# Recognizing the strand edges of Schistosoma heme-binding protein 2

An exposed β-strand poses a problem of specificity. Its backbone offers hydrogen bonds to almost any extended peptide, and water satisfies the same groups well, so a partner must also fit the surrounding side chains in shape and charge. Here the target is heme-binding protein 2 from Schistosoma, possibly a single domain of it, and the partner is a 73-residue minibinder. All structures and binding outcomes below come from computation, and none has been measured.

Target sequence: MSIETAPYTVSKAWTQEKVELREYNSLRWVCAMSHESSMDKASKECFWKLFRYIGGKNAQKVKVPMTAPVTIESKPDNQSVMKRCFTMGFYIPEAFQSNPPAPTEDGVFIETRPAMKVYCCALNSA

Starting binder: DDDDDVVAELVLEVDDDDDDEIDELLKSDGKLSFYFIFPGNPNGLTLEGIEKIIKNADKLKKEFVEKLKKIFK

The two are predicted to dock like this:
């Protein structure tokens, strides 16, 4: 049985370049944010926060299945030009979408992301 | 018959339907995200796998931008 994946449709594909234009519906994600400037430190901090959340560190003390993808976004921090805001997100599985367990750890939150279009390209590990 | 390693997708979010913004997005890296997918291995999502991809993020971003330039030009 494979990991549950956030659903999308493919609007356009470029097979030779291995690029797709995907459309995601509005979905809920559990996210963690870090203001660490080092991506290594930020990713470690966020991953463990989210891993604890799905392991039962939530208001219902329930385990949530691991899903794909894990989203990682790094943007300039709007409060400080010298810092970046790192956000990691786990897709909330369909069974929990209507009422995801509330996070209890500081810096972990539920985000309802809007419907969006994305260009994506598959990568192999280096 | 190697187990699948971390499979990641580099993703460029499009804020609206206007194709002219693709050129502006290619000049800015604030809209790029990484989607990590571990197909065929439900236990394969690990911190080590994520860190391996992130350590190569600049190289992977450049490769993605080159592919996007090909499909728009």
């Amino acid at each position: 049985m494979s990991i549950e994946t956030a659903p999308y449709t493919v609007s356009k594909a470029w097979t030779q370049e291995k690029v797709e234009l995907r459309e995601y519906n509005s979905l809920r994600w559990v996210c963690a944010m870090s203001h660490e400037s080092s991506m290594d430190k930020a990713s470690k901090e966020c991953f463990w926060k989210l891993f604890r959340y799905i392991g039962g560190k939530n208001a219902q003390k329930v385990k949530v299945p691991m899903t794909a993808p894990v989203t990682i976004e790094s943007k300039p921090d709007n409060q400080s030009v010298m810092k970046r805001c790192f956000t990691m997100g786990f897709y909330i599985p369909e069974a929990f979408q209507s009422n995801p367990p509330a996070p209890t750890e500081d810096g972990v939150f539920i985000e309802t992301r809007p419907a969006m279009k994305v260009y994506c390209c598959a990568l192999n590990s280096a | 018959d190697d187990d699948d390693d971390v499979v990641a997708e580099l993703v460029l979010e499009v804020d609206d339907d206007d194709d002219d913004e693709i050129d502006e997005l290619l000049k800015s890296d604030g809209k790029l995200s990484f989607y990590f997918i571990f197909p065929g291995n439900p236990n394969g999502l690990t911190l080590e796998g994520i860190e391996k991809i992130i350590k190569n993020a600049d190289k992977l971003k450049k490769e993605f931008v080159e592919k996007l330039k090909k499909i728009f030009k």

In the starting model, the binder's first strand pairs with the target backbone at K117, Y119, C121 and L123, and its second strand pairs with target V70 and I72. Its long second helix covers neighbouring side chains. Each design is built on and compared with the baseline, the best binder up to that point. Target residues are always marked as such, and all others belong to the binder.

## 1. L10E/L12D/I53Q/I54Q

Once L10E/L12D/I53Q/I54Q is introduced, the binder is predicted to bind more weakly, and the model cannot place it reliably. In the baseline, L10 and L12 form backbone hydrogen bonds with target C121 and Y119, while helix residue I53 meets target S125 and I54 meets target M39 and I72. Acidic and amide side chains are costly to take out of water and may suit these positions poorly, though the four effects cannot be separated. The starting binder remains the baseline.

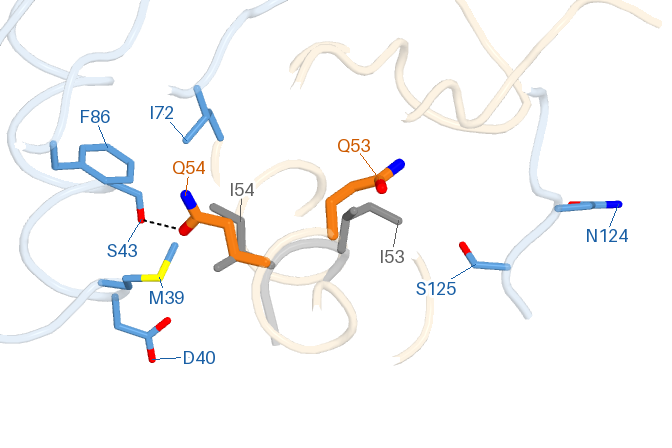
I54Q and I53Q near target M39, I72 and S125, with old side chains in gray, new ones in orange and target residues in blue. Only one of the repeated predictions is pictured each time, with dashes for its possible hydrogen bonds; the description keeps to bonds found in a majority of the models.

## 2. I53V

Against the target, I53V makes for an essentially unchanged binder in the prediction. The shorter helix side chain gives up its contact with target S125. Elsewhere, I54 reaches target F86, and F36 loses a backbone bond to target V70. The contact with a small polar residue appears to be worth little, and the baseline stands.

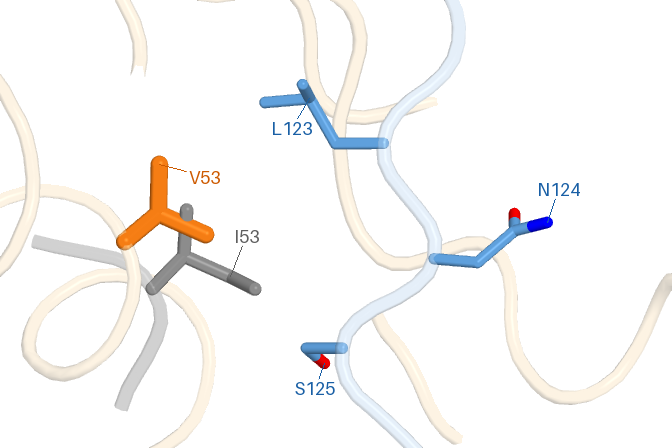
I53V beside target L123, N124 and S125.

## 3. L12S/D17Y/L68Y

With L12S/D17Y/L68Y, predicted affinity for the target worsens. No trustworthy complex emerges, so only the old contacts are known: strand residue L12 pairs with target Y119, helix residue L68 rests on that same tyrosine, and loop residue D17 grazes target K117. Shrinking one leucine and enlarging the other could disturb the fit around target Y119. The design is set aside.

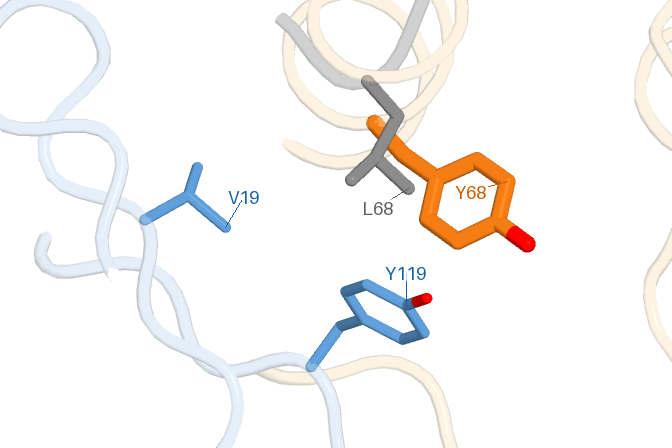
L68Y with target V19 and Y119.

## 4. I54Y

Carrying I54Y, the binder improves on the baseline in predicted binding. The tyrosine keeps the isoleucine's contacts from the helix to target M39 and I72, and adds a hydrogen bond to the target I72 backbone. A nonpolar ring with a polar tip plausibly suits a place where hydrophobic side chains adjoin a strand edge.

The pose also shifts. V7 gains a backbone bond with target L123 and F36 loses its bond with target V70, so the benefit may extend beyond the tyrosine's own contacts. This design becomes the baseline.

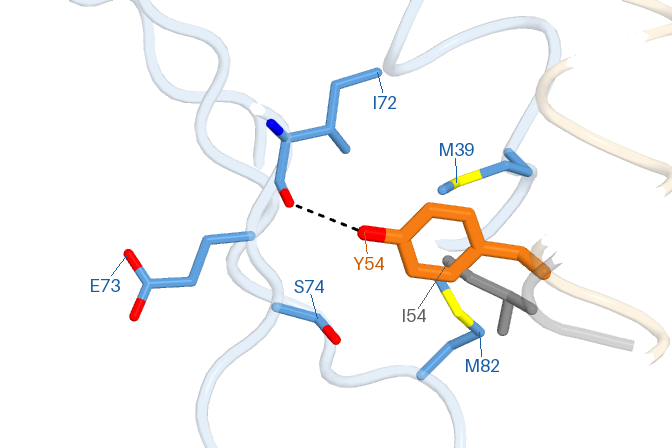
I54Y near target M39, I72 and S74, with the old binder laid onto the new pose.

## 5. A8R/D17E/G30Q

Once A8R/D17E/G30Q is introduced, the binder is expected to be much weaker, and its position on the target becomes uncertain. A8 pairs with the backbone of target L123, whereas loop residues D17 and G30 have no lasting contact. A long, charged arginine could crowd the strand pairing, although losing a flexible glycine might also strain the binder's fold. None of these replacements is kept.

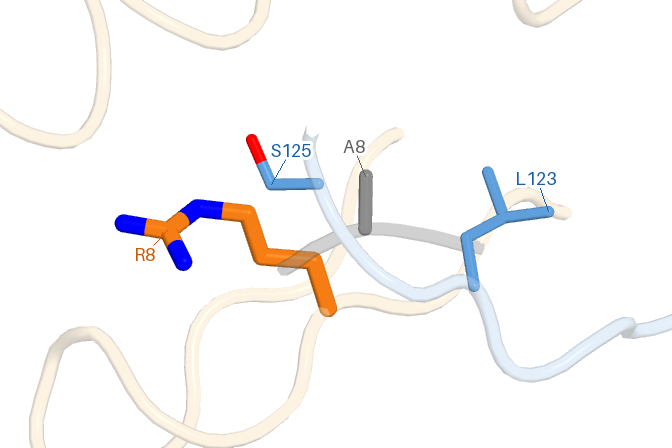
A8R next to target L123 and S125.

## 6. E9W/L45I/L47E/K67H

Against the target, E9W/L45I/L47E/K67H makes for a far worse binder in the model, with no dependable bound structure. Tryptophan cannot reproduce the salt bridge from strand residue E9 to target R22. Histidine has less reach than helix residue K67, which hydrogen-bonds to the target E17 backbone. The other replacements alter L45, against target V70, and L47, against target S43 and K44. Any of these could contribute, and the baseline is retained.

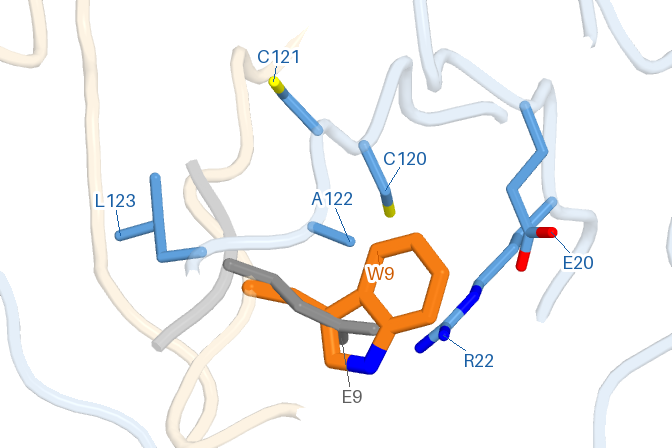
E9W near target R22, C120 and C121.

## 7. Y35K/N41G

With Y35K/N41G, computed affinity for the target improves. On the second strand, Y35 lies against target T71 and E73. Lysine keeps only the latter contact, bringing a positive charge to an acidic partner, though also close to the like charge of target R113. In the loop, N41 touches target I3, whereas G41 just brushes target T67, A68 and V70.

Charge complementarity and a more accommodating turn are both reasonable explanations, and Y54 also gains a contact with target S74. The pair enters the baseline together.

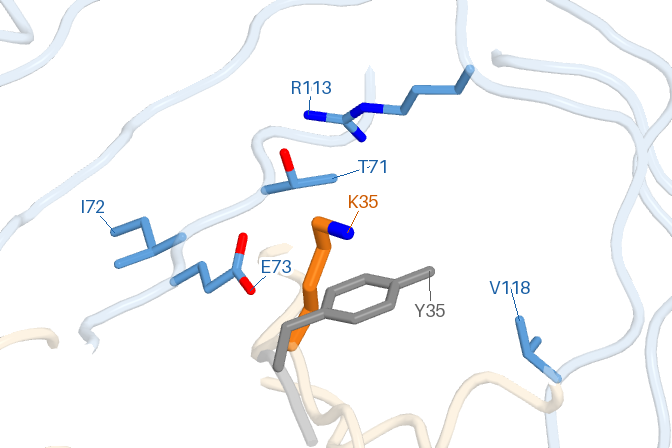
Y35K with target T71, E73 and R113.

## 8. L10T/S33T/F38L/L47Q

Carrying L10T/S33T/F38L/L47Q, the binder falls far below the baseline in predicted binding. T10 keeps the backbone bond to target C121 but loses leucine's contact with target L123. On the second strand, L38 likewise stays paired while its side chain moves from target I72 to V70, and position 33 still only skims target E73. Q47 forms new hydrogen bonds with target D40 and K44, but Y54 loses its bond to target I72. Polar bonds that compete with water seem poor compensation for lost hydrophobic cover. The design is dropped.

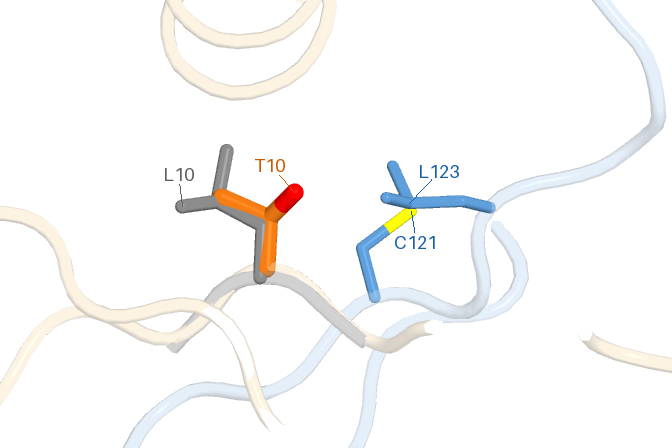
L10T beside target C121 and L123.

## 9. I71W

Once I71W is introduced, the binder becomes a weaker one by prediction. Near the end of the helix, I71 fits against target W14, E17 and V19. Tryptophan keeps the first two contacts and loses the valine. Since this is the only replacement, the result suggests that a compact branched side chain fits here better than a broad, rigid ring. Isoleucine stays.

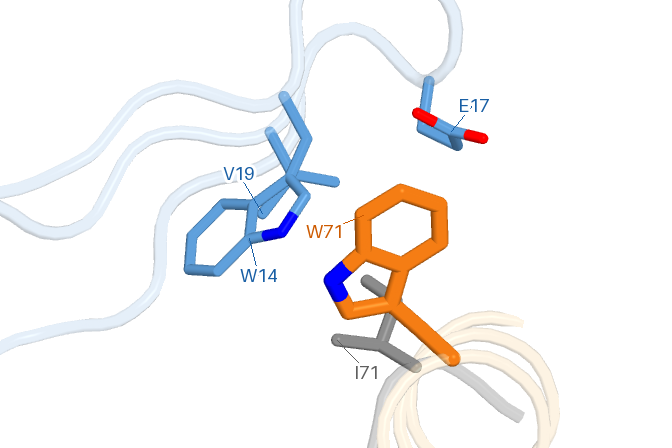
I71W among target W14, E17 and V19.

## 10. G41Y/P42V/L45I/L60Y

Against the target, G41Y/P42V/L45I/L60Y makes for a worse binder in the calculation. In the baseline, P42 sits against target M66, V70 and F90, and L45 against target M88. After replacement, positions 41, 42 and 45 all lack persistent contact, while helix position 60 still meets target L123. Glycine and proline have unusual backbone preferences, so exchanging both probably reshapes the loop and lifts it off this hydrophobic patch. The baseline is unchanged.

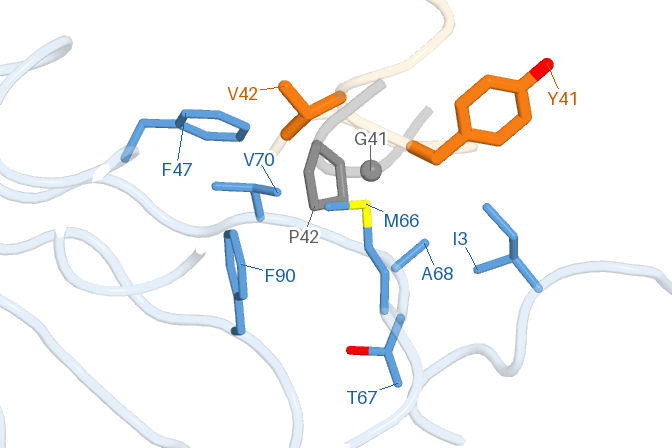
P42V and G41Y near target M66, V70 and F90.

## 11. G44Y

With G44Y, predicted affinity for the target stays about the same. Neither glycine nor tyrosine at this loop position engages the target consistently. An aromatic ring with no partner would be expected to add little, and the replacement is not carried forward.

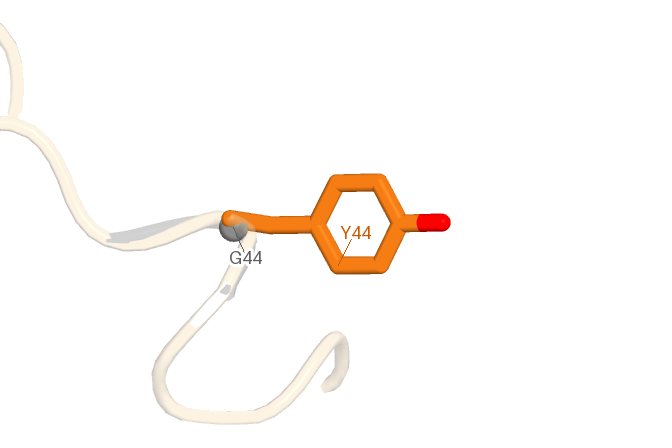
G44Y, with no target residue close enough to be drawn.

## 12. V11L/P42G/K67A

Carrying V11L/P42G/K67A, the binder is severely impaired in modelled binding relative to the baseline. L11 preserves the strand's contacts with target V118 and C120, but the two shortened side chains lose most of theirs. G42 only grazes the patch that proline covers, and A67 gives up both the hydrogen bond to target E17 and close contact with target E17 and V19. These losses, along with the Y54 hydrogen bond, probably account for the decline. The design is not retained.

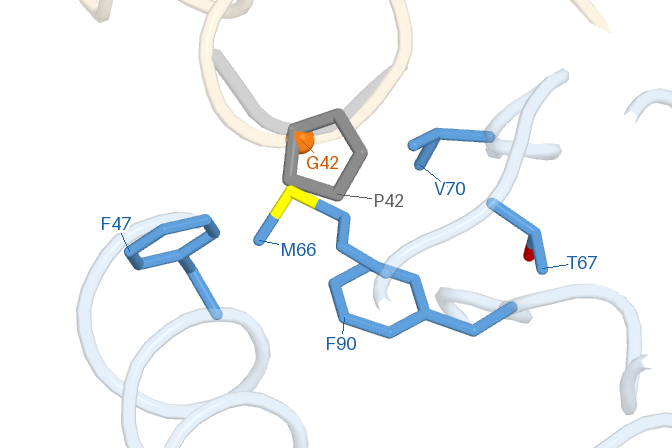
P42G beside target F47, M66, V70 and F90.

## 13. E9A/F36M/Y54I

Once E9A/F36M/Y54I is introduced, predicted binding becomes far weaker. A9 cannot form the salt bridge with target R22. M36 stays paired with target I72 but loses phenylalanine's contact with target L123. Returning to I54 removes the hydrogen bond to target I72 and the contact with target S74, and V7 loses its backbone bond as well. This agrees with design 4, although the reversal need not explain the whole loss. The baseline holds.

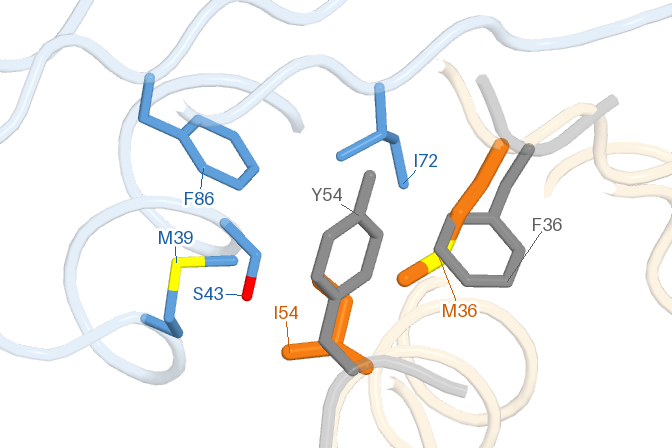
Y54I and F36M near target M39, I72 and F86, with the old binder laid onto the new pose.

## 14. A8G/F38Y/I53L/L60A

Against the target, A8G/F38Y/I53L/L60A makes for a poorer predicted binder. G8 keeps its backbone bond to target L123 but has no methyl group to lay against it, and glycine tends to destabilize strands. Y38 shifts from target I72 to V70, as leucine does in design 8. Helix positions 53 and 60 both still touch target L123, while Y54 loses its hydrogen bond. Thinner cover around target L123 and I72 is a possible cause, and the design is left behind.

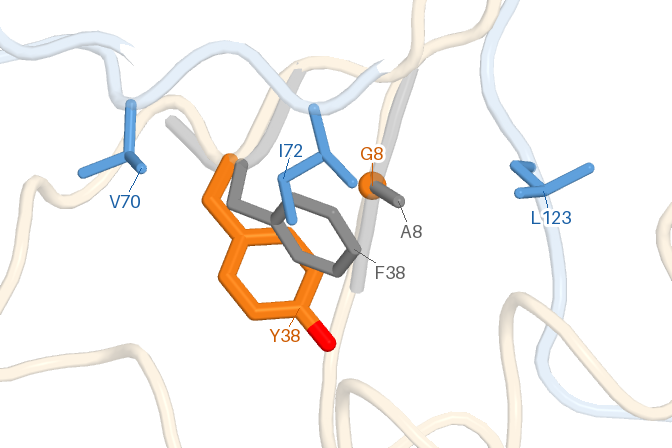
A8G and F38Y with target V70, I72 and L123.

## 15. D2N/D5N/D16S/G30E

With D2N/D5N/D16S/G30E, modelled affinity for the target improves. All four positions lie in loops. N5 keeps the backbone bond to target S125, S16 lightly touches target K117, and positions 2 and 30 remain disengaged. D17 settles against target L21 and K117, despite nearing the like charge of target E23.

The contacts offer no clear explanation. Removing three charges from a very acidic stretch may ease repulsion within the binder. All four replacements join the baseline.

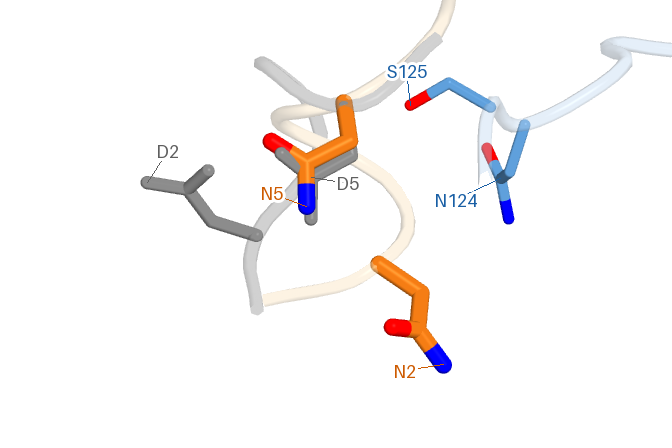
D5N and D2N with target N124 and S125.

## 16. N43A/L45A/K73Q

Carrying N43A/L45A/K73Q, the binder surpasses the baseline in predicted binding. In the loop, A43 gives up asparagine's contact with target M66, and A45 trades leucine's contact with target M88 for target F47 and V70. Terminal position 73 stays free of the target. Meanwhile P42 gains target F51, and L47 gains target S43 and F47. Smaller side chains may let the loop settle closer to the aromatic patch, though no replacement is tested alone. This design is the new baseline.

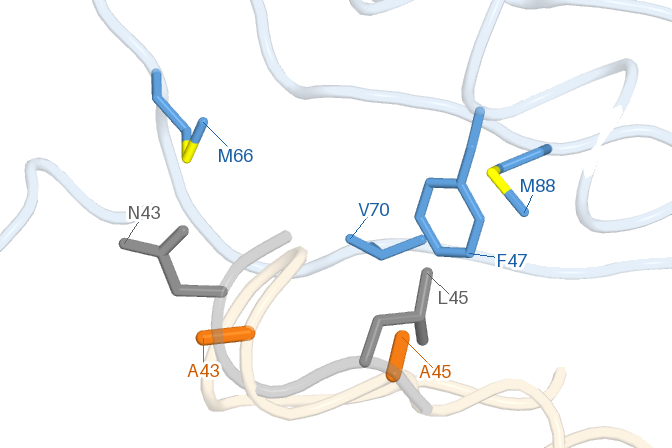
L45A and N43A near target F47, M66, V70 and M88.

## 17. E9R/F72Y

Once E9R/F72Y is introduced, the binder is computed to bind less tightly. On the first strand, the salt bridge to target R22 gives way to two neighbouring positive charges. At the helix end, Y72 adds a hydrogen bond to target Y119 but loses phenylalanine's contact with target W14. Repulsion is a likely contributor, alongside lost contacts from P42 and L47 to the aromatic patch. Neither replacement is adopted.

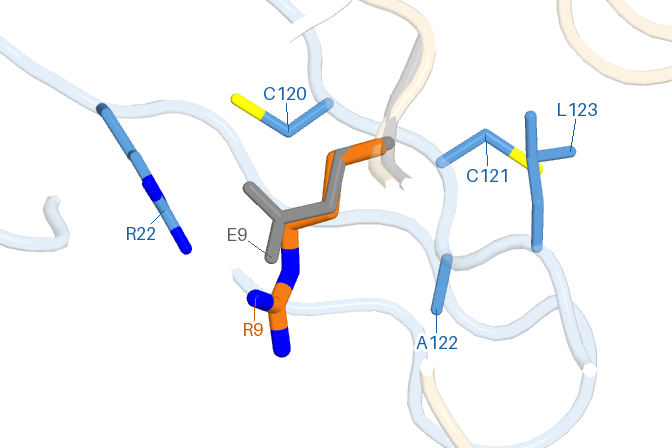
E9R beside target R22, C120 and C121.

## What the target asks of a binder

The best binder overall is design 16, predicted with a confident interface to bind far better than the start. It carries D2N/D5N/D16S/G30E/Y35K/N41G/N43A/L45A/I54Y/K73Q.

Final binder: DNDDNVVAELVLEVDSDDDDEIDELLKSDEKLSFKFIFPGGPAGATLEGIEKIYKNADKLKKEFVEKLKKIFQ

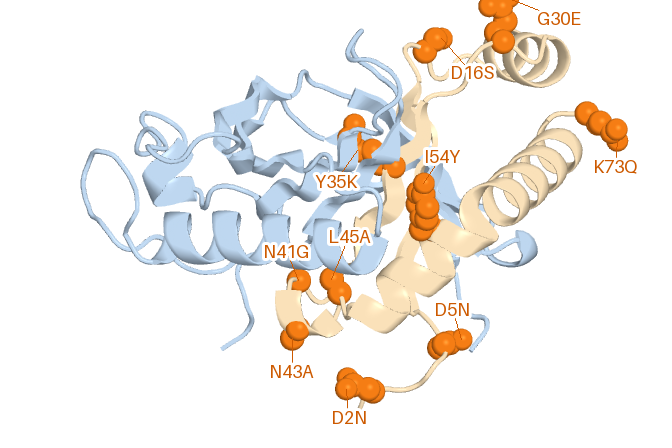
The whole final complex, with the target in pale blue, the binder in pale orange and side chains that differ from the start as orange spheres.

The predictions favor two paired strands with nonpolar cover. V7, A8, L10, L12 and V14 bond to the target backbone from K117 to L123, while F36 and F38 bond to target I72 and V70. Charges appear useful where they meet their opposites: in the final model, E9 forms a salt bridge with target R22, K35 with target E73, and D19 with target K12.

On the helix, single replacements support tyrosine over isoleucine at 54 and isoleucine over tryptophan at 71. Y54 ends against target M39 and S74 without its earlier hydrogen bond, so that bond may not be essential. Grouped replacements, which are weaker evidence, favor the long K67 at target E17 and a compact loop, with G41 beside P42 and A45 on the patch around target F47 and V70.

The predictions argue against polar replacements for the first strand's leucines, loss or reversal of the charge at 9, and removal of the proline at 42. Extra bulk that meets no partner, as at 44, brings no predicted gain.